# Sequence changes in a minibinder against an Acinetobacter DUF3828 protein

The target is a DUF3828 domain-containing protein from Acinetobacter.

Target sequence: MKLIIFICALFAVSNSFAESNPSFEDQYYRLLTKYIEAQTQGSDVYRYSDGSEVTNPADKIKIQAERDCKTWRANKAFTAHIVDNFKAYEASKDKPFFIKASKAEWTKDLKDLDDKLNNSENSCQ

Starting binder sequence: LLEIAKDVAKGNFTEETRKELIRIRDKNEKIENDPNASLADKSVAALTIFIIDVGLEIIEGDEEESKELRKQLKPLTKKFPVPLEAQ

Backbone model:
Amino acid sequence: MKLIIFICALFAVSNSFAESNPSFEDQYYRLLTKYIEAQTQGSDVYRYSDGSEVTNPADKIKIQAERDCKTWRANKAFTAHIVDNFKAYEASKDKPFFIKASKAEWTKDLKDLDDKLNNSENSCQ
Amino acid sequence: LLEIAKDVAKGNFTEETRKELIRIRDKNEKIENDPNASLADKSVAALTIFIIDVGLEIIEGDEEESKELRKQLKPLTKKFPVPLEAQ
Repeated sequence: MKLIIFICALFAVSNSFAESNPSFEDQYYRLLTKYIEAQTQGSDVYRYSDGSEVTNPADKIKIQAERDCKTWRANKAFTAHIVDNFKAYEASKDKPFFIKASKAEWTKDLKDLDDKLNNSENSCQ
Repeated sequence: LLEIAKDVAKGNFTEETRKELIRIRDKNEKIENDPNASLADKSVAALTIFIIDVGLEIIEGDEEESKELRKQLKPLTKKFPVPLEAQ
């Protein structure tokens, strides 16, 4: 059973979400997972919606800009959750993988993300 | 990391697998220490390092230490959605 436990850890995520009401921690993992998914969405190869490979450089740039917007939105959702619930986040600092940073530091990251999303040159609206 | 999980599921935990896990761990350690990395990126890196460290200890550690790590890991296995090809 050691391999099964390790495999579960590497998959780290399960759609068998059994909790009826999400706690701060449940929402933390859900939003972080969405950010991971946005970061890894076809990052090495660009494809059209039908699955065919994109070779046109202009289309690659457009697709990458859309991926950047999705990544920034997912990051903002995660970061905002921590800022909006910072007392609960601090109470959860017994997790060894939580980043020890001040609310001000998290709030700065949130503002930087808002600036990127509101910048008309990025076309995220 | 998903490809490594598939290999381990088949019983293919080799020295090459260990080297690749350590390479991924080192990459994420650099992110965690990068003052220019966002706090979200550092959060992903810290979780990845934790999963790799726990996984390696479970496979290679003695039974007593792996009991403690399995206890810490169990909540994470229920909290992330599937599939993991995006990780």

All structures are modelled, and the effects on binding are estimates that have not been tested experimentally.

## Trial 1: Asp41Asn and Ile59Trp

The starting binder is the initial template. In its helix 3, Asp41 hydrogen-bonds to target Tyr35 and Gln39, and Ile59 touches target Phe6. With both changes, predicted binding is about the same, and the template stays. The pose shifts and Trp59 loses Phe6, while Asn41 preserves the hydrogen bonds, suggesting that they need no negative charge.

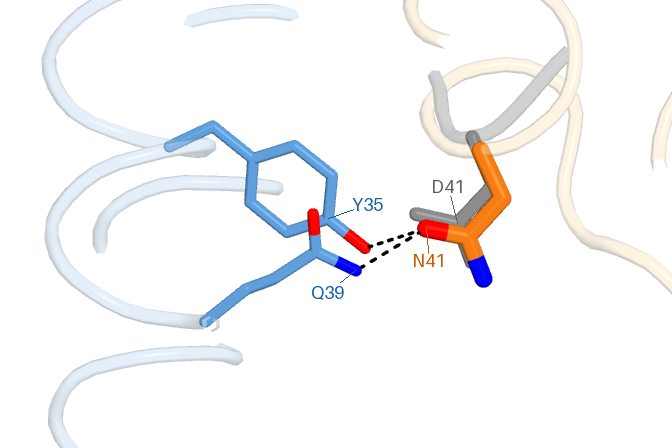
Asp41Asn beside target Tyr35 and Gln39, with the old side chain gray, the new one orange and target residues blue. These views use one predicted model apiece and draw its polar contacts as dashes; the text counts only contacts that most of the models share.

## Trial 2: Ser43Phe and Gln87Ile

Binder Ser43, in helix 3, lies against target Leu32 and Phe78; the terminal Gln87 has no stable contact. The modelled interface deteriorates, and both changes are dropped. The binder can no longer be placed reliably. A phenyl ring may overcrowd the serine's site, although that change is not isolated.

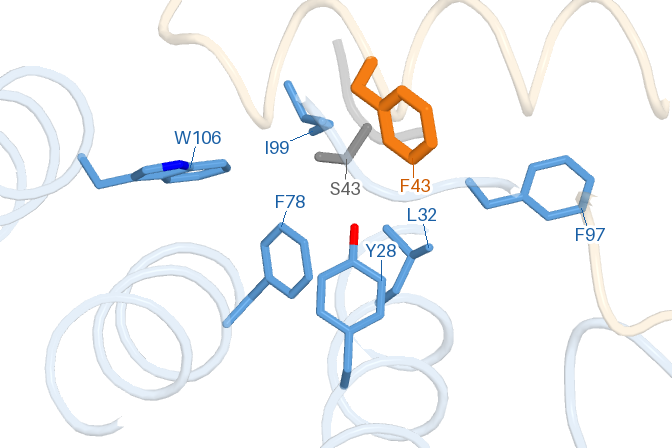
Ser43Phe among target residues including Leu32, Phe78 and Phe97.

## Trial 3: Asp41Ile and Leu84Phe

Binder Asp41 hydrogen-bonds to target Tyr35 and Gln39, while Leu84, in helix 5, contacts target Phe11. Predicted binding holds steady, so the template remains. Ile41 only grazes the aspartate's partners, Phe84 loses Phe11, and binder Ser43 leaves target Leu32. Since an isoleucine side chain cannot form hydrogen bonds, those bonds appear dispensable.

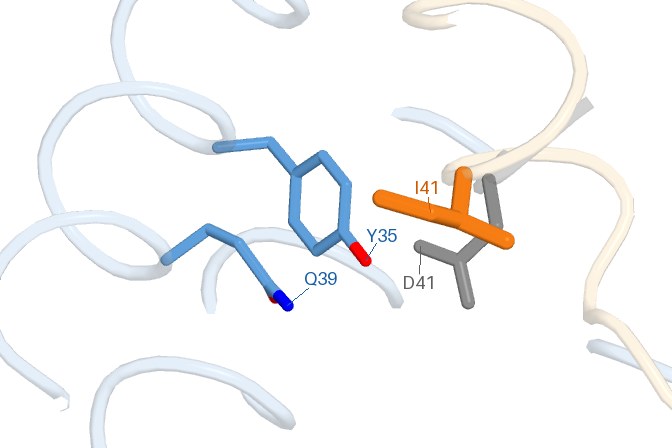
Asp41Ile beside target Tyr35 and Gln39.

## Trial 4: Arg70Lys and Phe80Asn

Binder Arg70, in helix 4, touches target Ile5 near the likewise positive target Lys2; loop residue Phe80 brushes target Asn15. The modelled interface is comparable, and neither change is kept. In a shifted pose, neither new residue contacts the target consistently. Reduced repulsion may offset lost packing.

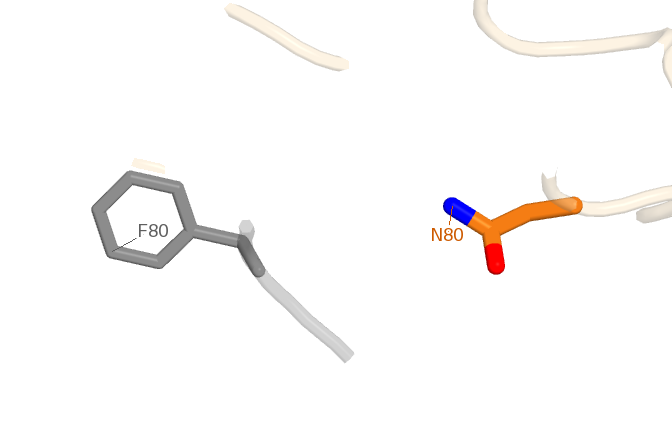
Phe80Asn, with the old binder superimposed on the new pose.

## Trial 5: Lys79Arg and Leu84Ile

Binder Lys79, in helix 4, has no stable partner, whereas Leu84 touches target Phe11. The pair makes little difference to predicted binding and is set aside. As the pose shifts, Arg79 forms a salt bridge with target Asp26, and Ile84 grazes target Ile36. The bridge may add little because water competes for both charges.

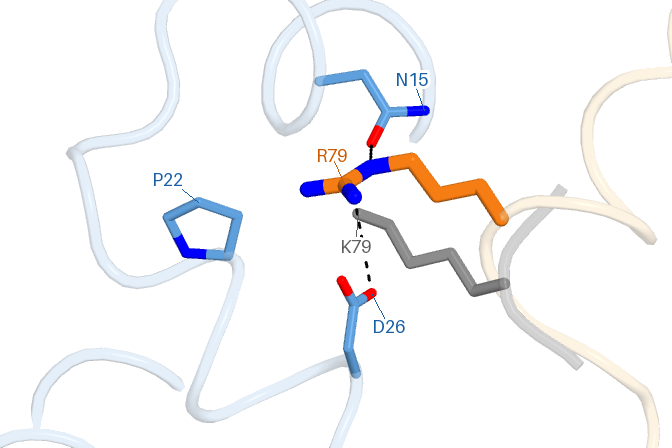
Lys79Arg with target Asn15, Pro22 and Asp26, the old binder overlaid on the new pose.

## Trial 6: Ala5Ser and Val82Ala

Binder Ala5, in helix 1, rests against target Leu10 and Phe11; Val82, in helix 5, lacks a stable contact. The modelled interface improves, and this variant becomes the template. The pose shifts, neither new residue steadily touches the target, and binder Ser43 loses target Leu32. These contacts do not explain the gain.

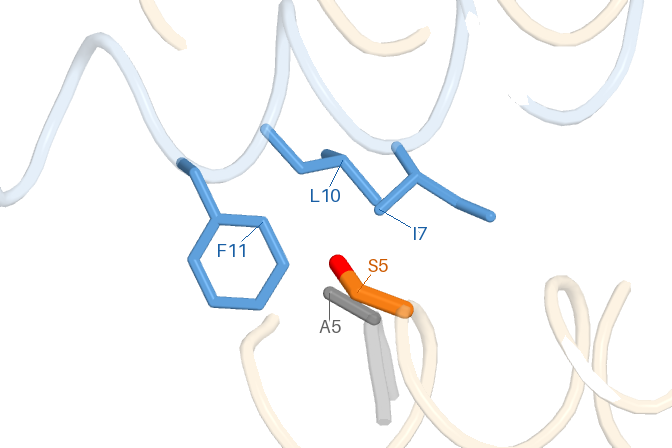
Ala5Ser with target Ile7, Leu10 and Phe11.

## Trial 7: Leu47Phe and Arg70Lys

Binder Leu47, in helix 3, contacts target Phe97, while Arg70 now has no stable partner. Predicted binding is similar, and the template stands. In a shifted pose, Phe47 keeps Phe97 and reaches target Leu32; Lys70 remains unengaged. Position 47 seems to accept a larger hydrophobic group without clear benefit.

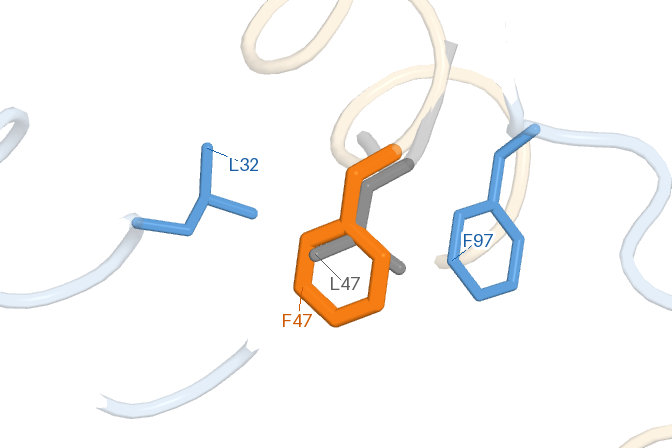
Leu47Phe with target Leu32 and Phe97.

## Trial 8: Lys79Arg

Binder Lys79 now brushes target Asn15. The change is predicted to be neutral and is not adopted. Although the pose shifts, Arg79 makes the same marginal contact without the earlier salt bridge, consistent with the two cations being interchangeable here.

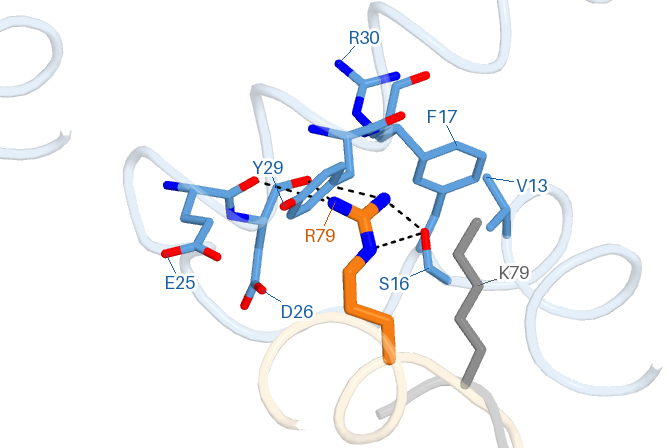
Lys79Arg with target residues including Glu25, Asp26 and Tyr29.

## Trial 9: Phe80Val

Phe80, in a binder loop, now touches target Cys8. The modelled interface neither improves nor deteriorates, leaving the template in place. Val80 meets target Val13 instead, so one nonpolar contact may substitute for another.

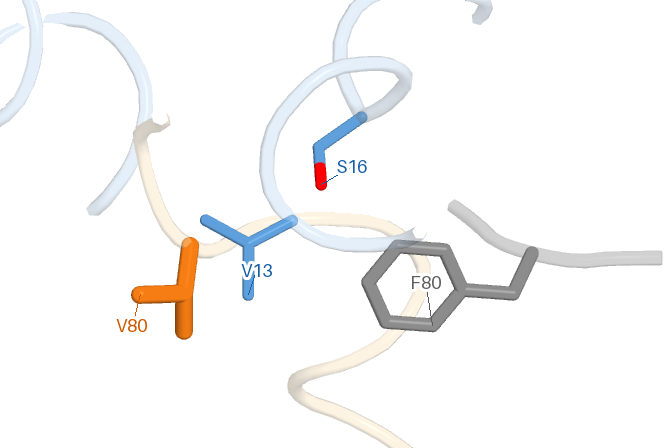
Phe80Val with target Val13 and Ser16, the old binder overlaid on the new pose.

## Trial 10: Leu21Val

Binder Leu21, in helix 2, has no consistent target contact. Predicted binding stays level, and leucine is retained. Val21 is equally unengaged, but a shifted pose brings binder Ser43 to target Leu32 and binder Ile51 to target Ile7, apparently with little net benefit.

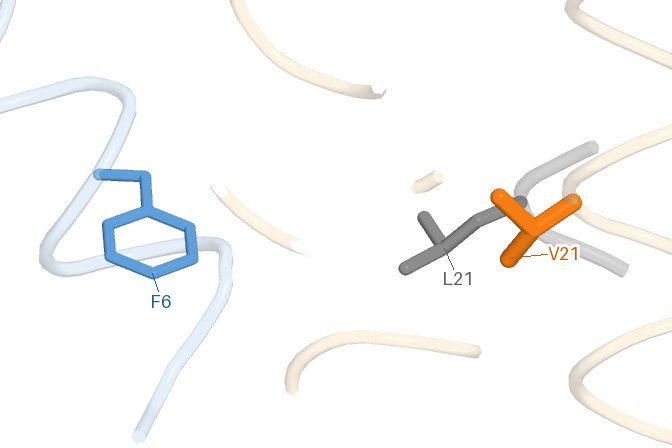
Leu21Val with target Phe6.

## Trial 11: Leu21Ile and Arg70Lys

Neither binder Leu21 nor Arg70 steadily touches the target. No appreciable effect on binding is predicted, and the template stays. The pose shifts, but both replacements remain unengaged, which probably explains why these conservative changes are tolerated.

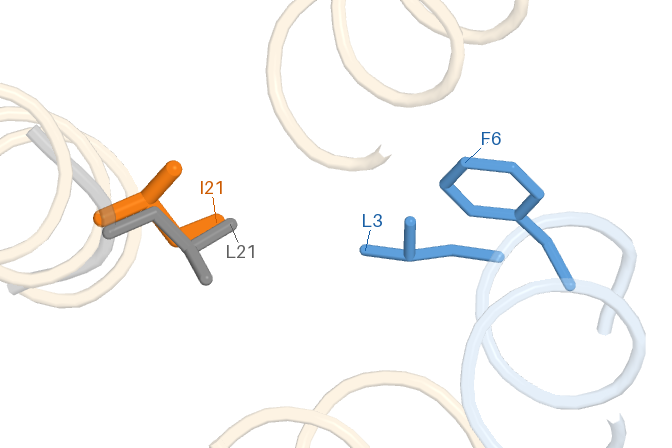
Leu21Ile with target Leu3 and Phe6.

## Trial 12: Lys42Gly and Arg70Leu

Binder Lys42, in helix 3, lies against target Ile99; Arg70 has no stable partner. The pair is predicted to diminish binding and is discarded. Gly42 scarcely reaches Ile99, although in the shifted pose binder Leu70, Leu39 and Ser43 gain target Ile5, Ile99 and Leu32, respectively. Glycine removes lysine's aliphatic stem and may destabilize the helix, but Leu70 could also contribute.

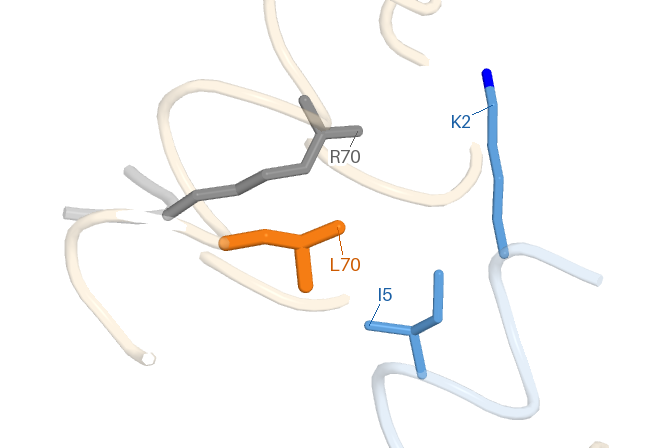
Arg70Leu with target Lys2 and Ile5.

## Trial 13: Gln72Glu and Pro75Leu

Binder Gln72 and Pro75, both in helix 4, lack stable target contacts. Together the changes are predicted to boost binding, and both enter the template. The binder adopts a different pose, with Glu72 against target Ile7 and Phe11, and Leu75 against Phe11. Replacing proline may regularize the helix while adding hydrophobic surface, though neither change can be credited alone.

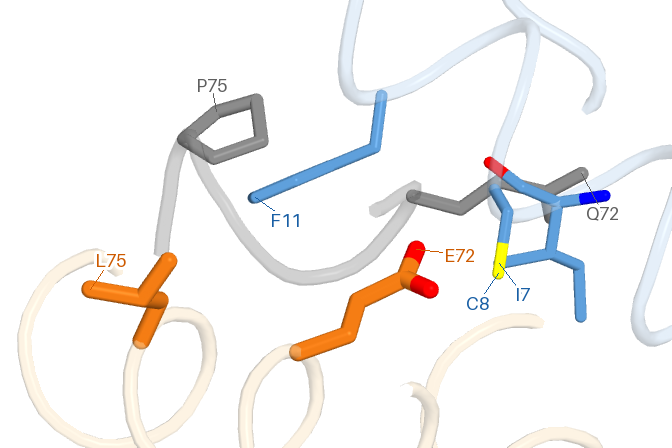
Gln72Glu and Pro75Leu with target Ile7, Cys8 and Phe11, the old binder overlaid on the new pose.

## Trial 14: Ser43Thr and Leu47Ala

Binder Ser43 touches target Phe78, and Leu47 touches target Phe97. The modelled interface deteriorates, so the template is retained. Thr43 contacts target Leu32, Phe78 and Phe97, Ala47 keeps Phe97, and binder Pro83 gains target Glu37. However, binder Asp41, Val44 and Phe80 lose packing against target Tyr35, Leu32 and Tyr29, respectively. Threonine's extra methyl may unseat the helix, or alanine may cover too little surface.

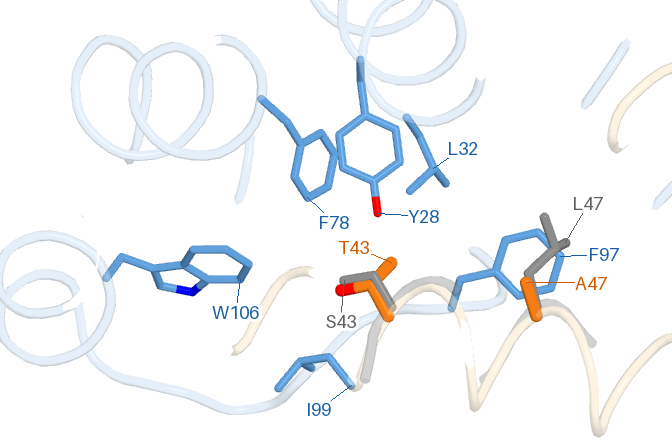
Ser43Thr and Leu47Ala among target residues including Leu32, Phe78 and Phe97.

## Trial 15: Glu85Lys

Binder Glu85, in helix 5, has no stable target partner. Reversing its charge is predicted to boost binding, and the change joins the template. Lys85 is also unengaged, but binder Ala82 gains target Ile36. The effect may be indirect, through helix positioning or longer-range electrostatics.

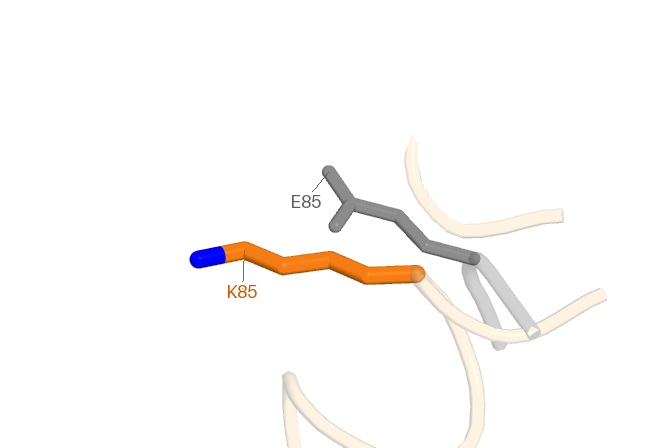
Glu85Lys, with no target residue near enough to show.

## Trial 16: Leu47Ala and Ala86Leu

Binder Leu47 now contacts target Tyr29 and Phe97, while Ala86, in helix 5, grazes target Ile36 and Thr40. Predicted binding diminishes, and neither change is kept. Leu86 settles against Ile36, but Ala47 retains only Phe97. Both trials containing Leu47Ala fare worse, suggesting that these aromatic residues favor a substantial hydrophobic partner, although neither trial isolates the change.

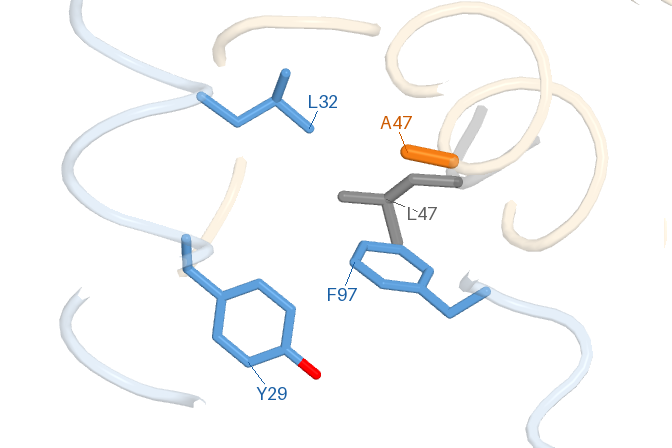
Leu47Ala with target Tyr29, Leu32 and Phe97.

## Trial 17: Pro81Trp

Binder Pro81 begins helix 5 and makes no consistent target contact. The modelled interface deteriorates sharply, and proline stays. Trp81 finds no stable partner; binder Ala82 loses target Ile36, while binder Val54 gains target Ile7. The contacts hardly explain so large an effect, but proline's rigid ring may help orient this helix.

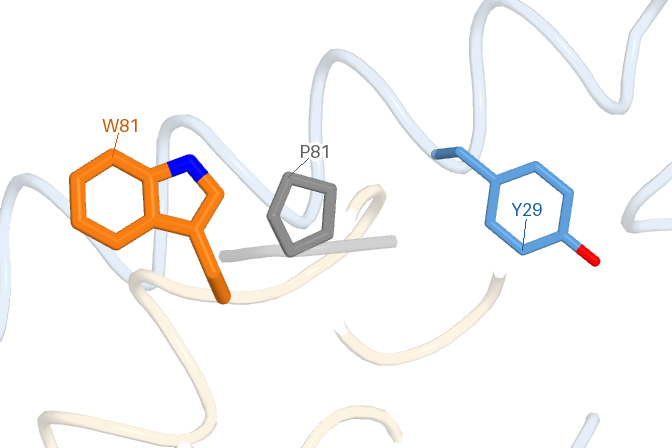
Pro81Trp with target Tyr29.

## The design carrying Ala5Ser, Gln72Glu, Pro75Leu, Val82Ala and Glu85Lys

The template from trial 15 is the best overall. Its interface is modelled with confidence, and it is predicted to bind far better than the starting design.

Final binder sequence: LLEISKDVAKGNFTEETRKELIRIRDKNEKIENDPNASLADKSVAALTIFIIDVGLEIIEGDEEESKELRKELKLLTKKFPAPLKAQ

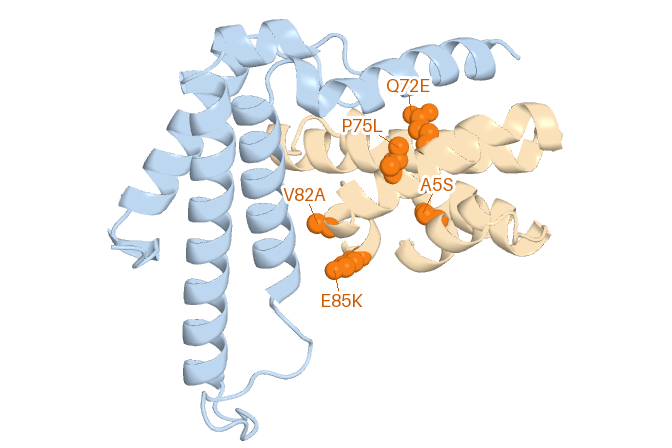
The final complex, with the target pale blue, the binder pale orange and side chains differing from the start as orange spheres.

The predictions favor an interface carried by binder helix 3 on a largely hydrophobic target surface. Binder Leu39 contacts target Ile99, Ala101, Glu105, Trp106 and Asp109, with a backbone hydrogen bond to Asp109. Nonpolar binder Ala40 and Val44 together cover target Leu32, Tyr35, Ile36 and Phe78, while binder Ala46, Leu47 and Phe50 cover target Tyr29, Pro96 and Phe97. Binder Phe80, Ala82 and Pro83 extend the interface across target Tyr29, Thr33 and Ile36.

Within the limits of mostly paired changes, the models favor a small serine at binder position 43, leucine or phenylalanine at 47, and a side chain at 42 long enough to lie against target Ile99. Position 41 tolerates polar and nonpolar residues. Outside this core, they favor Ser5 with Ala82, Glu72 with Leu75, and Lys85. They argue against glycine at 42, added bulk at 43, alanine at 47 and, most strongly, tryptophan in place of Pro81.